# Mutating a minibinder against a Desulfobulbaceae response regulator

The target was a response regulator from Desulfobulbaceae, possibly a single domain of it.

Target sequence: MLKILVVDDDAANCLLLRAHLENYGKSEIADNGEEALEAVKHSLDIGEPYDLICLDIMMPMMDGNETLRNIRDMEEDAKNSGISQSPSKIIMTTALGDIKTVFESYDNLCDAYLQKPIKKAALLKALVELKLIHNANKPQTK

Starting minibinder: SHAERAKAEKFVSRTEGQADELVDLGRESGDPEARIRELVDIKRNYFLDKNPQFSEELRDEVRRKFKALEDRLLEMLKQ

Co-folded model of the target and the binder:
């Protein structure tokens, strides 16, 4: 079962993703970038890093790209301290119509992009491609 | 307040925009009608519990809108 963090300031988006993922992992929710960073720091501190982070780009105050950079910095610090070895797979989510342009503009720190509202089939296909699950029609531990 | 009403209207509108995805989640389950009712209940309750400052009038409006959404999703399920 995957350890999952869903980060979006809109609860409706968080709850949709949690429903899509309910058979593949335990989803925790952060409704802003600061909560996300606290959750990631805690997960690294206790040696239970997230396998998957779904991260909204367009959040008020600390946007998703800033959050992404901070997460990767924390993961690098943890790796250098011998705590965690594998970075989380991070899927950025966006309402923007041109995902390619957004991806090219911000960097290569994330692993995938998906457009909201997130369709279950698209999400599970991404998880298979990222090697987080083996089969889109079958939960990892059931 | 204006901000509270705007927050509630945004959440309801976003959830209504997910209607196709919610119906599909129902269709995948062994009991689609029960699953749809469950998903609507979870979303409504989560949002209201996260906003204890809302007036009872605003809470009742959210409940009414979620009841209307549930009815719509159940009708879409029949299509």
């Amino acid at each position: 079962m995957l350890k999952i963090l869903v980060v979006d300031d809109d609860a409706a988006n968080c709850l949709l993703l949690r429903a899509h993922l309910e058979n593949y992992g335990k989803s925790e929710i952060a409704d802003n970038g600061e909560e996300a960073l606290e959750a990631v720091k805690h997960s690294l501190d206790i040696g239970e890093p997230y396998d998957l982070i779904c991260l909204d780009i367009m959040m008020p105050m600390m946007d998703g790209n800033e959050t992404l950079r901070n997460i990767r910095d924390m993961e690098e610090d943890a790796k250098n301290s011998g705590i965690s070895q594998s970075p989380s797979k991070i899927i950025m989510t966006t309402a923007l119509g041109d995902i390619k342009t957004v991806f090219e503009s911000y960097d290569n720190l994330c692993d995938a992009y998906l457009q909201k509202p997130i369709k279950k089939a698209a999400l599970l296909k991404a998880l298979v491609e990222l090697k987080l699950i083996h089969n889109a029609n079958k939960p990892q531990t059931k | 307040s204006h901000a509270e009403r705007a927050k509630a209207e945004k959440f309801v509108s976003r959830t209504e925009g997910q209607a196709d995805e919610l119906v599909d989640l129902g269709r995948e389950s062994g009991d689609p009608e029960a699953r749809i009712r469950e998903l609507v209940d979870i979303k409504r309750n989560y949002f209201l519990d996260k906003n204890p400052q809302f007036s009872e009038e605003l809470r009742d409006e959210v409940r009414r809108k979620f009841k209307a959404l549930e009815d719509r999703l159940l009708e879409m399920l029949k299509q």

All structures and binding changes below were predicted by a computational model, and none was measured.

## Helix 1 and the target's acidic residues

Predicted binding of the target after E4D remained comparable. Neither glutamate nor the shorter aspartate made steady target contact from this spot on the binder's helix 1. The starting design stayed the running best.

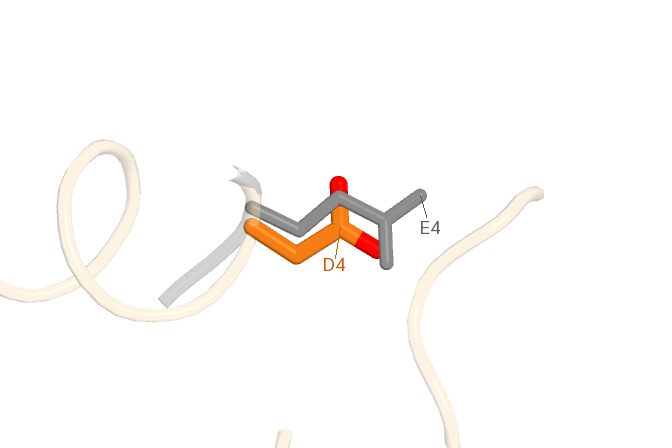
E4D, with no target residue close enough to draw; close-ups show old side chains in gray, new ones in orange and target residues in blue. The close-ups each come from a single predicted structure, whose polar contacts are dashed; the text counts only contacts that most of the models share.

In the E21G/L22F mutant, the modelled interaction was greatly weakened. On helix 1, Glu21 had rested against the target's Leu16 and Pro117 and formed a salt bridge with its Lys119, while Leu22 only grazed Leu16. The mutant could not be placed confidently. Glycine removes those contacts and destabilizes helices, but the bulkier phenylalanine may also have contributed.

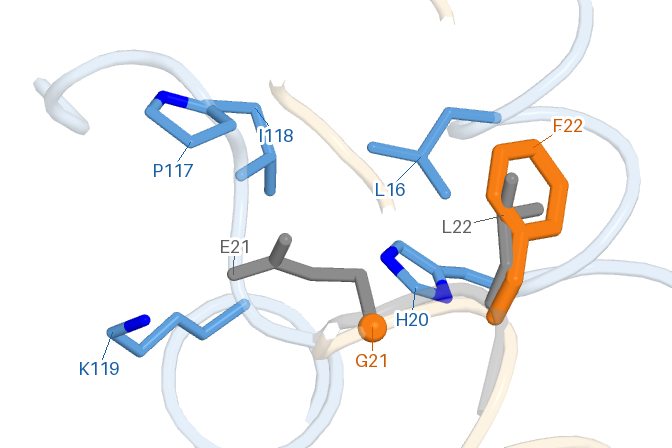
E21G and L22F overlaid on the earlier pose, near target Leu16, His20, Pro117 and Lys119.

Predicted binding by the Q18L mutant fell far behind that of the running best. Gln18, in helix 1, had hydrogen-bonded to the target's Asn13 and Ala12 backbone while lying against Ala12 and Leu16. Leucine cannot make those hydrogen bonds, which probably explains why no reliable complex emerged.

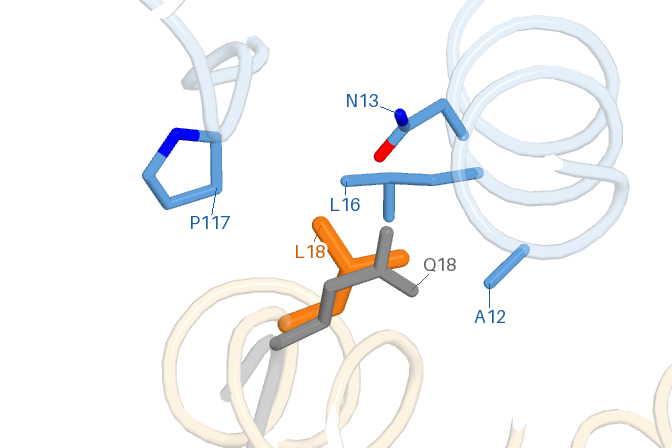
Q18L overlaid on the earlier pose, with target Ala12, Asn13, Leu16 and Pro117.

R14K with R35K was expected to lower affinity sharply. Arg14, in helix 1, had paired with the target's Asp10 and touched Ala12, and Arg35, in helix 2, had paired with its Glu22. Both charges survived, yet the binding position became uncertain. Arginine's reach or hydrogen-bonding geometry may have mattered at either site.

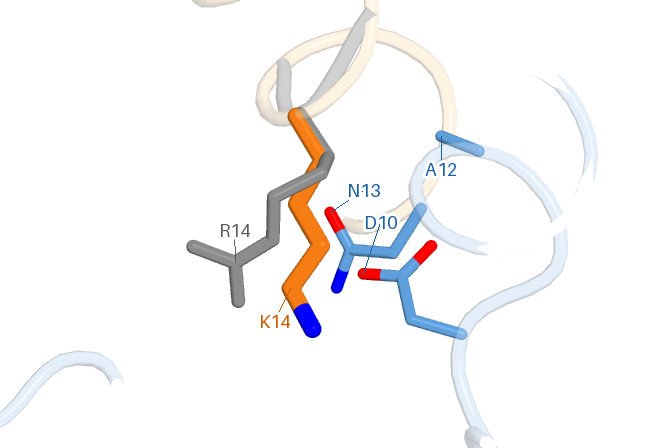
R14K overlaid on the earlier pose, beside target Asp10, Ala12 and Asn13.

Computed binding after R14N and V62I improved greatly. Asn14 lay against the target's Asp10 and hydrogen-bonded to it, replacing the salt bridge. Position 62, in helix 3, had no steady target contact as valine or isoleucine. A compact neutral donor may suit Asp10, but an indirect effect of Ile62 could not be excluded. Both mutations were carried forward in the new running best.

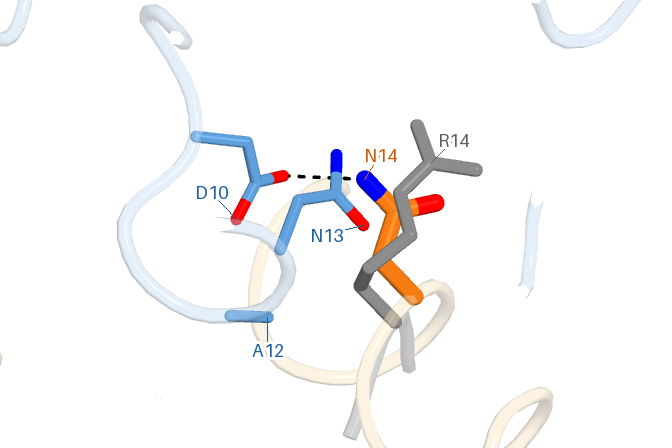
R14N with target Asp10, Ala12 and Asn13.

## Helix 1 along the target's Ala12, Leu16 and Lys119

In the E21K mutant, the predicted interaction was severely weakened. Glu21 in the running best touched the target's Leu16, His20 and Pro117 and retained its salt bridge to Lys119. Reversing the charge likely turned attraction into repulsion, and no dependable pose was found.

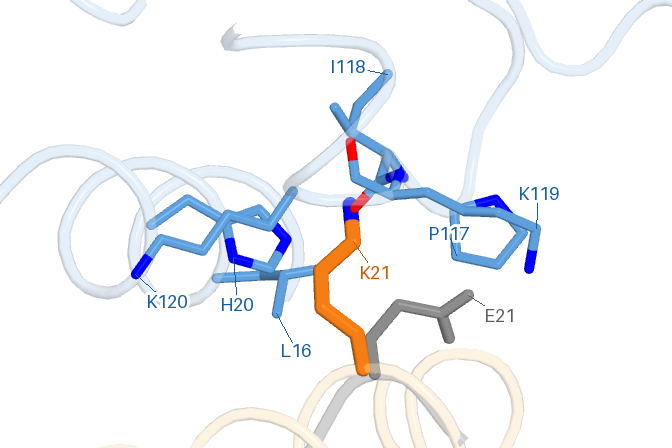
E21K overlaid on the earlier pose, near target Leu16, His20, Pro117 and Lys119.

Modelled binding by the N14D/E21Y mutant trailed that of the running best by a wide margin. Aspartate replaced the hydrogen-bond donor facing the target's Asp10 with a like charge, and tyrosine removed the acid paired with its Lys119. Either could account for the failure to find a clear binding mode.

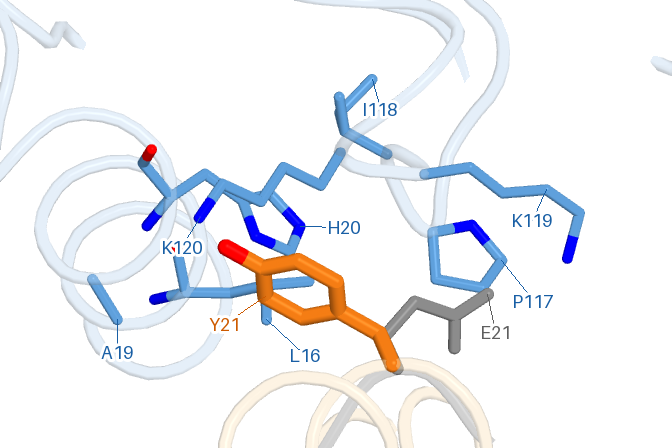
E21Y overlaid on the earlier pose, near target Leu16, His20, Pro117 and Lys119.

F11I was expected to reduce affinity substantially. Phe11, in helix 1, had covered the target's Ala11 and Ala12, and the mutant's placement was unreliable. Small alanines leave a shallow surface that a flat ring probably covers better than a shorter, branched side chain.

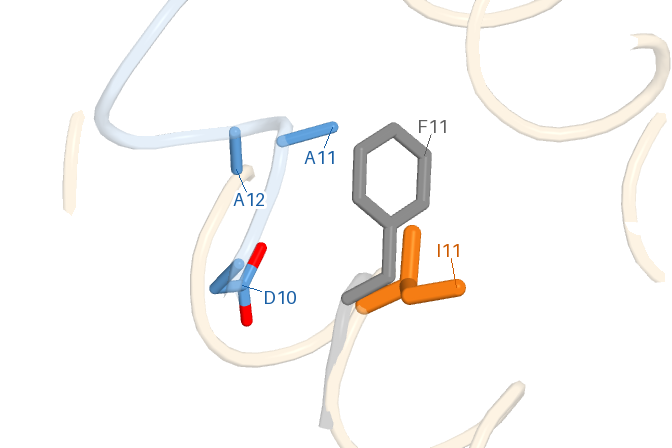
F11I overlaid on the earlier pose, with target Asp10, Ala11 and Ala12.

Predicted binding after L22A deteriorated markedly. The binder's Leu22 had only brushed the target's Leu16, so its contacts did not explain why the complex became uncertain. It may instead have supported the binder's own helix packing.

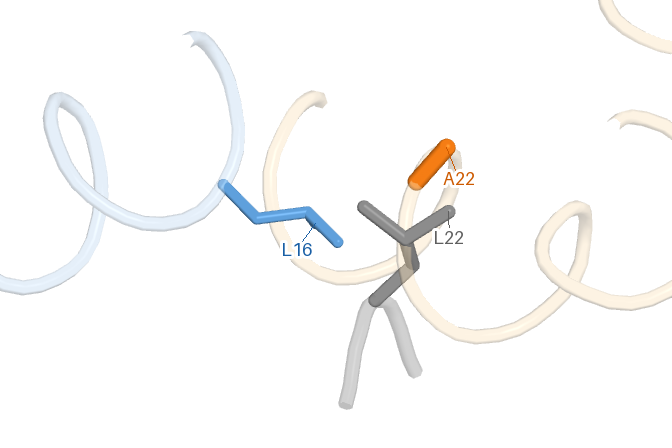
L22A beside target Leu16.

## The interface edge from the target's Lys120 to Asp31

In the E28R/K50N mutant, the computed interaction was much weaker. The running best had salt bridges from Glu28, in helix 1, to the target's Lys120 and from Lys50, in helix 2, to its Asp31. One charge was reversed and the other erased, leaving no trustworthy pose and no way to separate their effects.

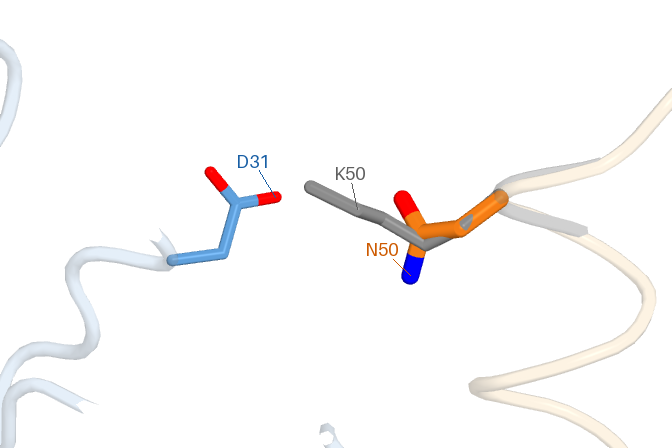
K50N overlaid on the earlier pose, beside target Asp31.

Predicted binding by the L25V/K50T mutant lagged far behind that of the running best. Leu25, in helix 1, had nestled against the target's Ala19 and His20. Valine is shorter and less suited to helices, while threonine cannot reproduce the Lys50 salt bridge. Either change might have left the binder's position unresolved.

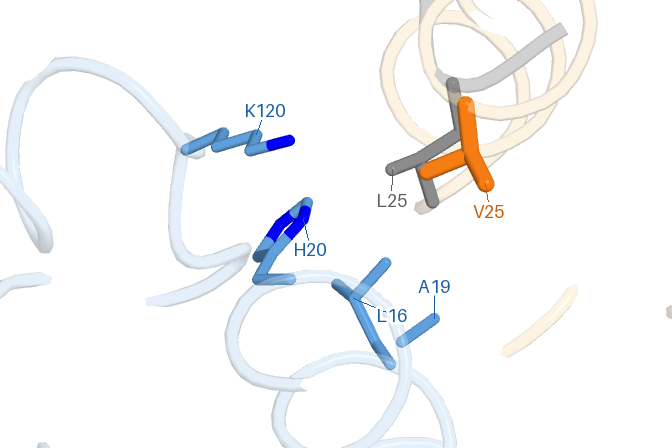
L25V with target Leu16, Ala19, His20 and Lys120.

E28V was expected to lower affinity greatly. Val28 made no steady target contact where glutamate had paired with the target's Lys120. This single mutation suggested that the salt bridge mattered, although valine's poor helix preference may have added to the cost.

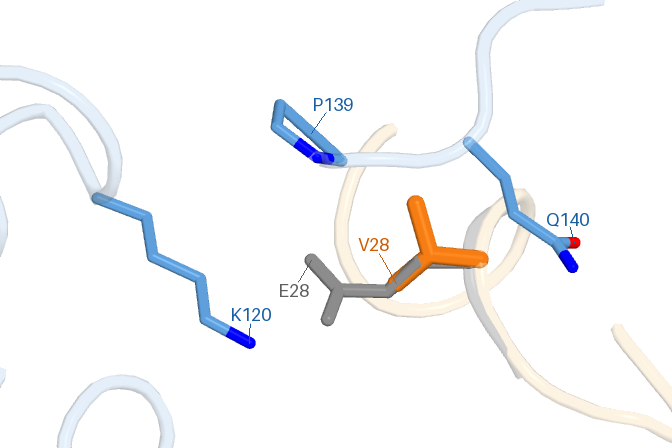
E28V with target Lys120, Pro139 and Gln140.

## Binder partners of the target's Asp10, Lys119 and Glu22

Modelled binding after N14M and E21R deteriorated severely. Methionine lacked the amide that had hydrogen-bonded to the target's Asp10, and arginine set a positive charge beside its Lys119. No convincing complex formed. The result echoed E21K, so it said little about methionine alone.

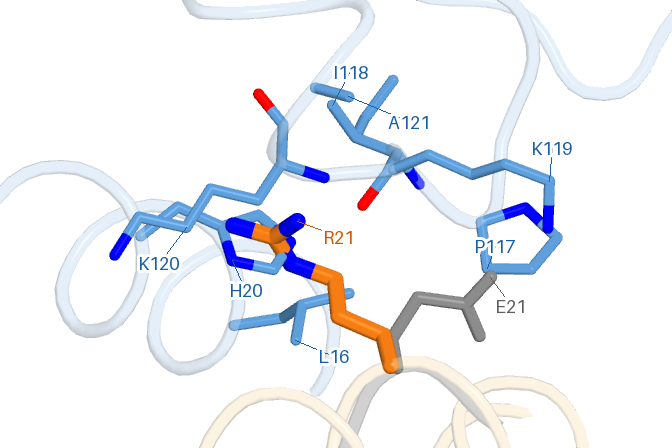
E21R overlaid on the earlier pose, near target Leu16, Pro117, Lys119 and Lys120.

In the E21D mutant, the predicted interaction was greatly weakened. Asp21 kept the salt bridge to the target's Lys119 and the contact with Leu16, but no longer touched His20 or Pro117. Elsewhere, the binder's Lys10 lost its salt bridge to target Asp9. Charge alone was apparently insufficient: glutamate's extra methylene may let it pair and pack without shifting the helix.

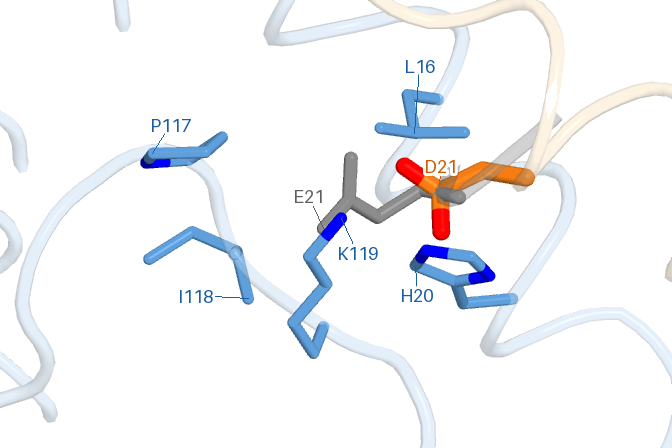
E21D with target Leu16, His20, Pro117, Ile118 and Lys119.

Computed binding by the R35H mutant fell well short of that of the running best. Histidine is shorter than arginine and mostly neutral, so it probably could not sustain the salt bridge to the target's Glu22. The mutant had no well-defined pose.

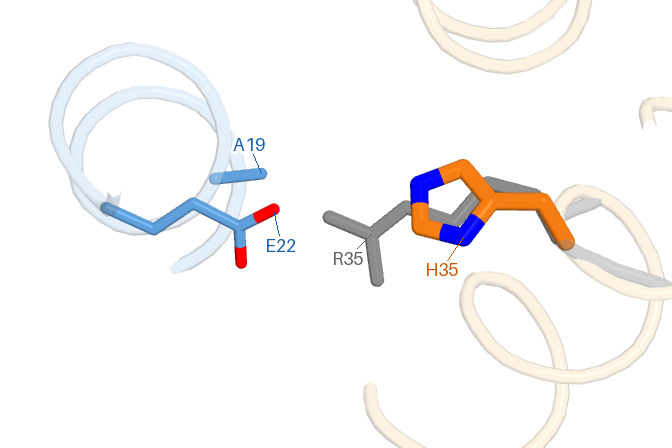
R35H overlaid on the earlier pose, with target Ala19 and Glu22.

E21F was expected to cut affinity sharply. A ring might seem suited to the target's Leu16 and Pro117, but it offered no charge for Lys119, and the mutant could not be positioned reliably. Like the other substitutions here, it pointed to a need for both glutamate's charge and its shape.

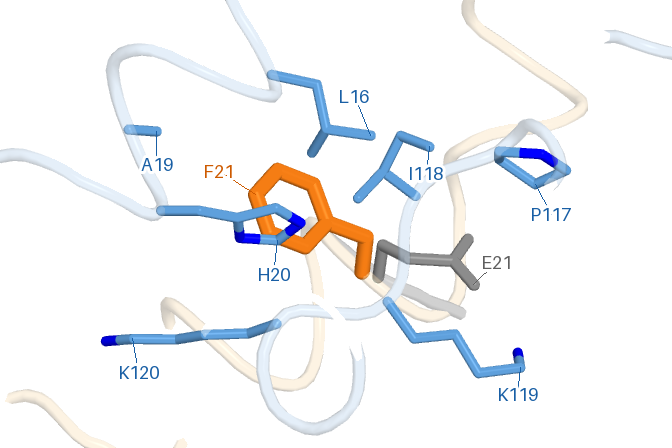
E21F overlaid on the earlier pose, near target Leu16, His20, Pro117 and Lys119.

Predicted binding after N14T and R35G worsened greatly. Threonine can donate a hydrogen bond but may not reach the target's Asp10 as asparagine did. Glycine abolished the side chain paired with its Glu22 and could loosen helix 2. The pose was uncertain, and given R35H, the loss at position 35 might have sufficed.

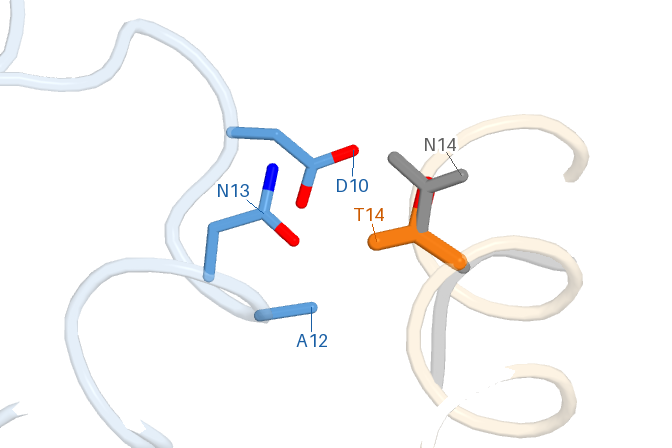
N14T overlaid on the earlier pose, with target Asp10, Ala12 and Asn13.

## Helix 2 over the target's Ala12, Leu15 and Leu16

In the T15M/K43I mutant, the modelled interaction was far weaker. Thr15, in helix 1, had made only marginal contact with the target's Ala12. Lys43, in helix 2, had hydrogen-bonded to the Ala12 backbone and leaned on target Leu15. No credible placement emerged. Methionine may have crowded the interface, or isoleucine may have given up the hydrogen bond without filling the space well.

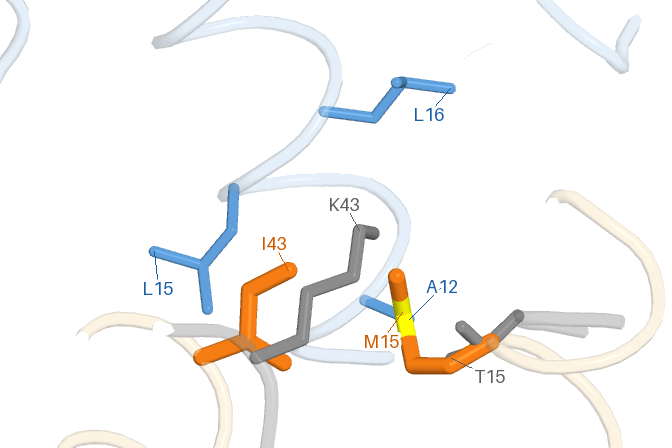
T15M and K43I with target Ala12, Leu15 and Leu16.

Predicted binding by the K43F mutant surpassed that of the running best. Phe43 gave up the backbone hydrogen bond but packed against the target's Ala12, Leu15 and Leu16, and the binder's Phe11 gained contact with Leu15. Broader coverage of this nonpolar patch plausibly outweighed the lost bond. The mutation was kept.

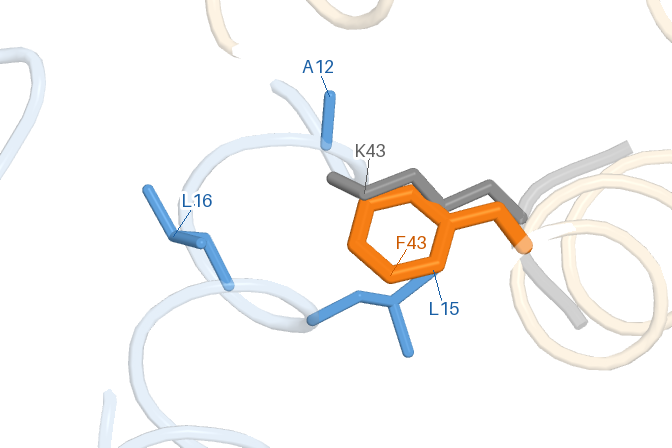
K43F with target Ala12, Leu15 and Leu16.

## What the target favored

The best design overall carried R14N, V62I and K43F. It had a confidently modelled interface and was predicted to bind far better than the starting design.

Final sequence: SHAERAKAEKFVSNTEGQADELVDLGRESGDPEARIRELVDIFRNYFLDKNPQFSEELRDEIRRKFKALEDRLLEMLKQ

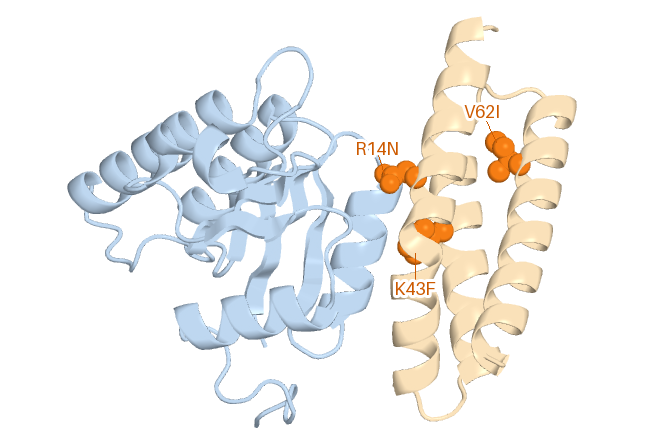
The whole final complex, with the target in pale blue, the binder in pale orange and side chains that differ from the start as orange spheres.

The predictions favored aromatic coverage of the target's Ala11, Ala12, Leu15 and Leu16, supplied by binder Phe11, Phe43 and the untested Tyr46, which also touched target Ile29. Beside this patch, they favored keeping the binder's Gln18 for its hydrogen bonds and Leu22 despite its slight contact. Binder Asn14 facing target Asp10 and Leu25 against target Ala19 and His20 belonged to the preferred design, though neither was tested in isolation.

Around that core, the predictions favored long, complementary charges. Single mutations supported binder Glu21 opposite target Lys119, Glu28 opposite Lys120 and Arg35 opposite Glu22. The salt bridges from binder Lys50 to target Asp31 and Lys10 to Asp9 were present but never isolated. The changes that the predictions argued against were reversing, neutralizing or shortening Glu21, removing the charge from Glu28 or Arg35, trimming Leu22, and putting aliphatic side chains in place of Phe11 or Gln18.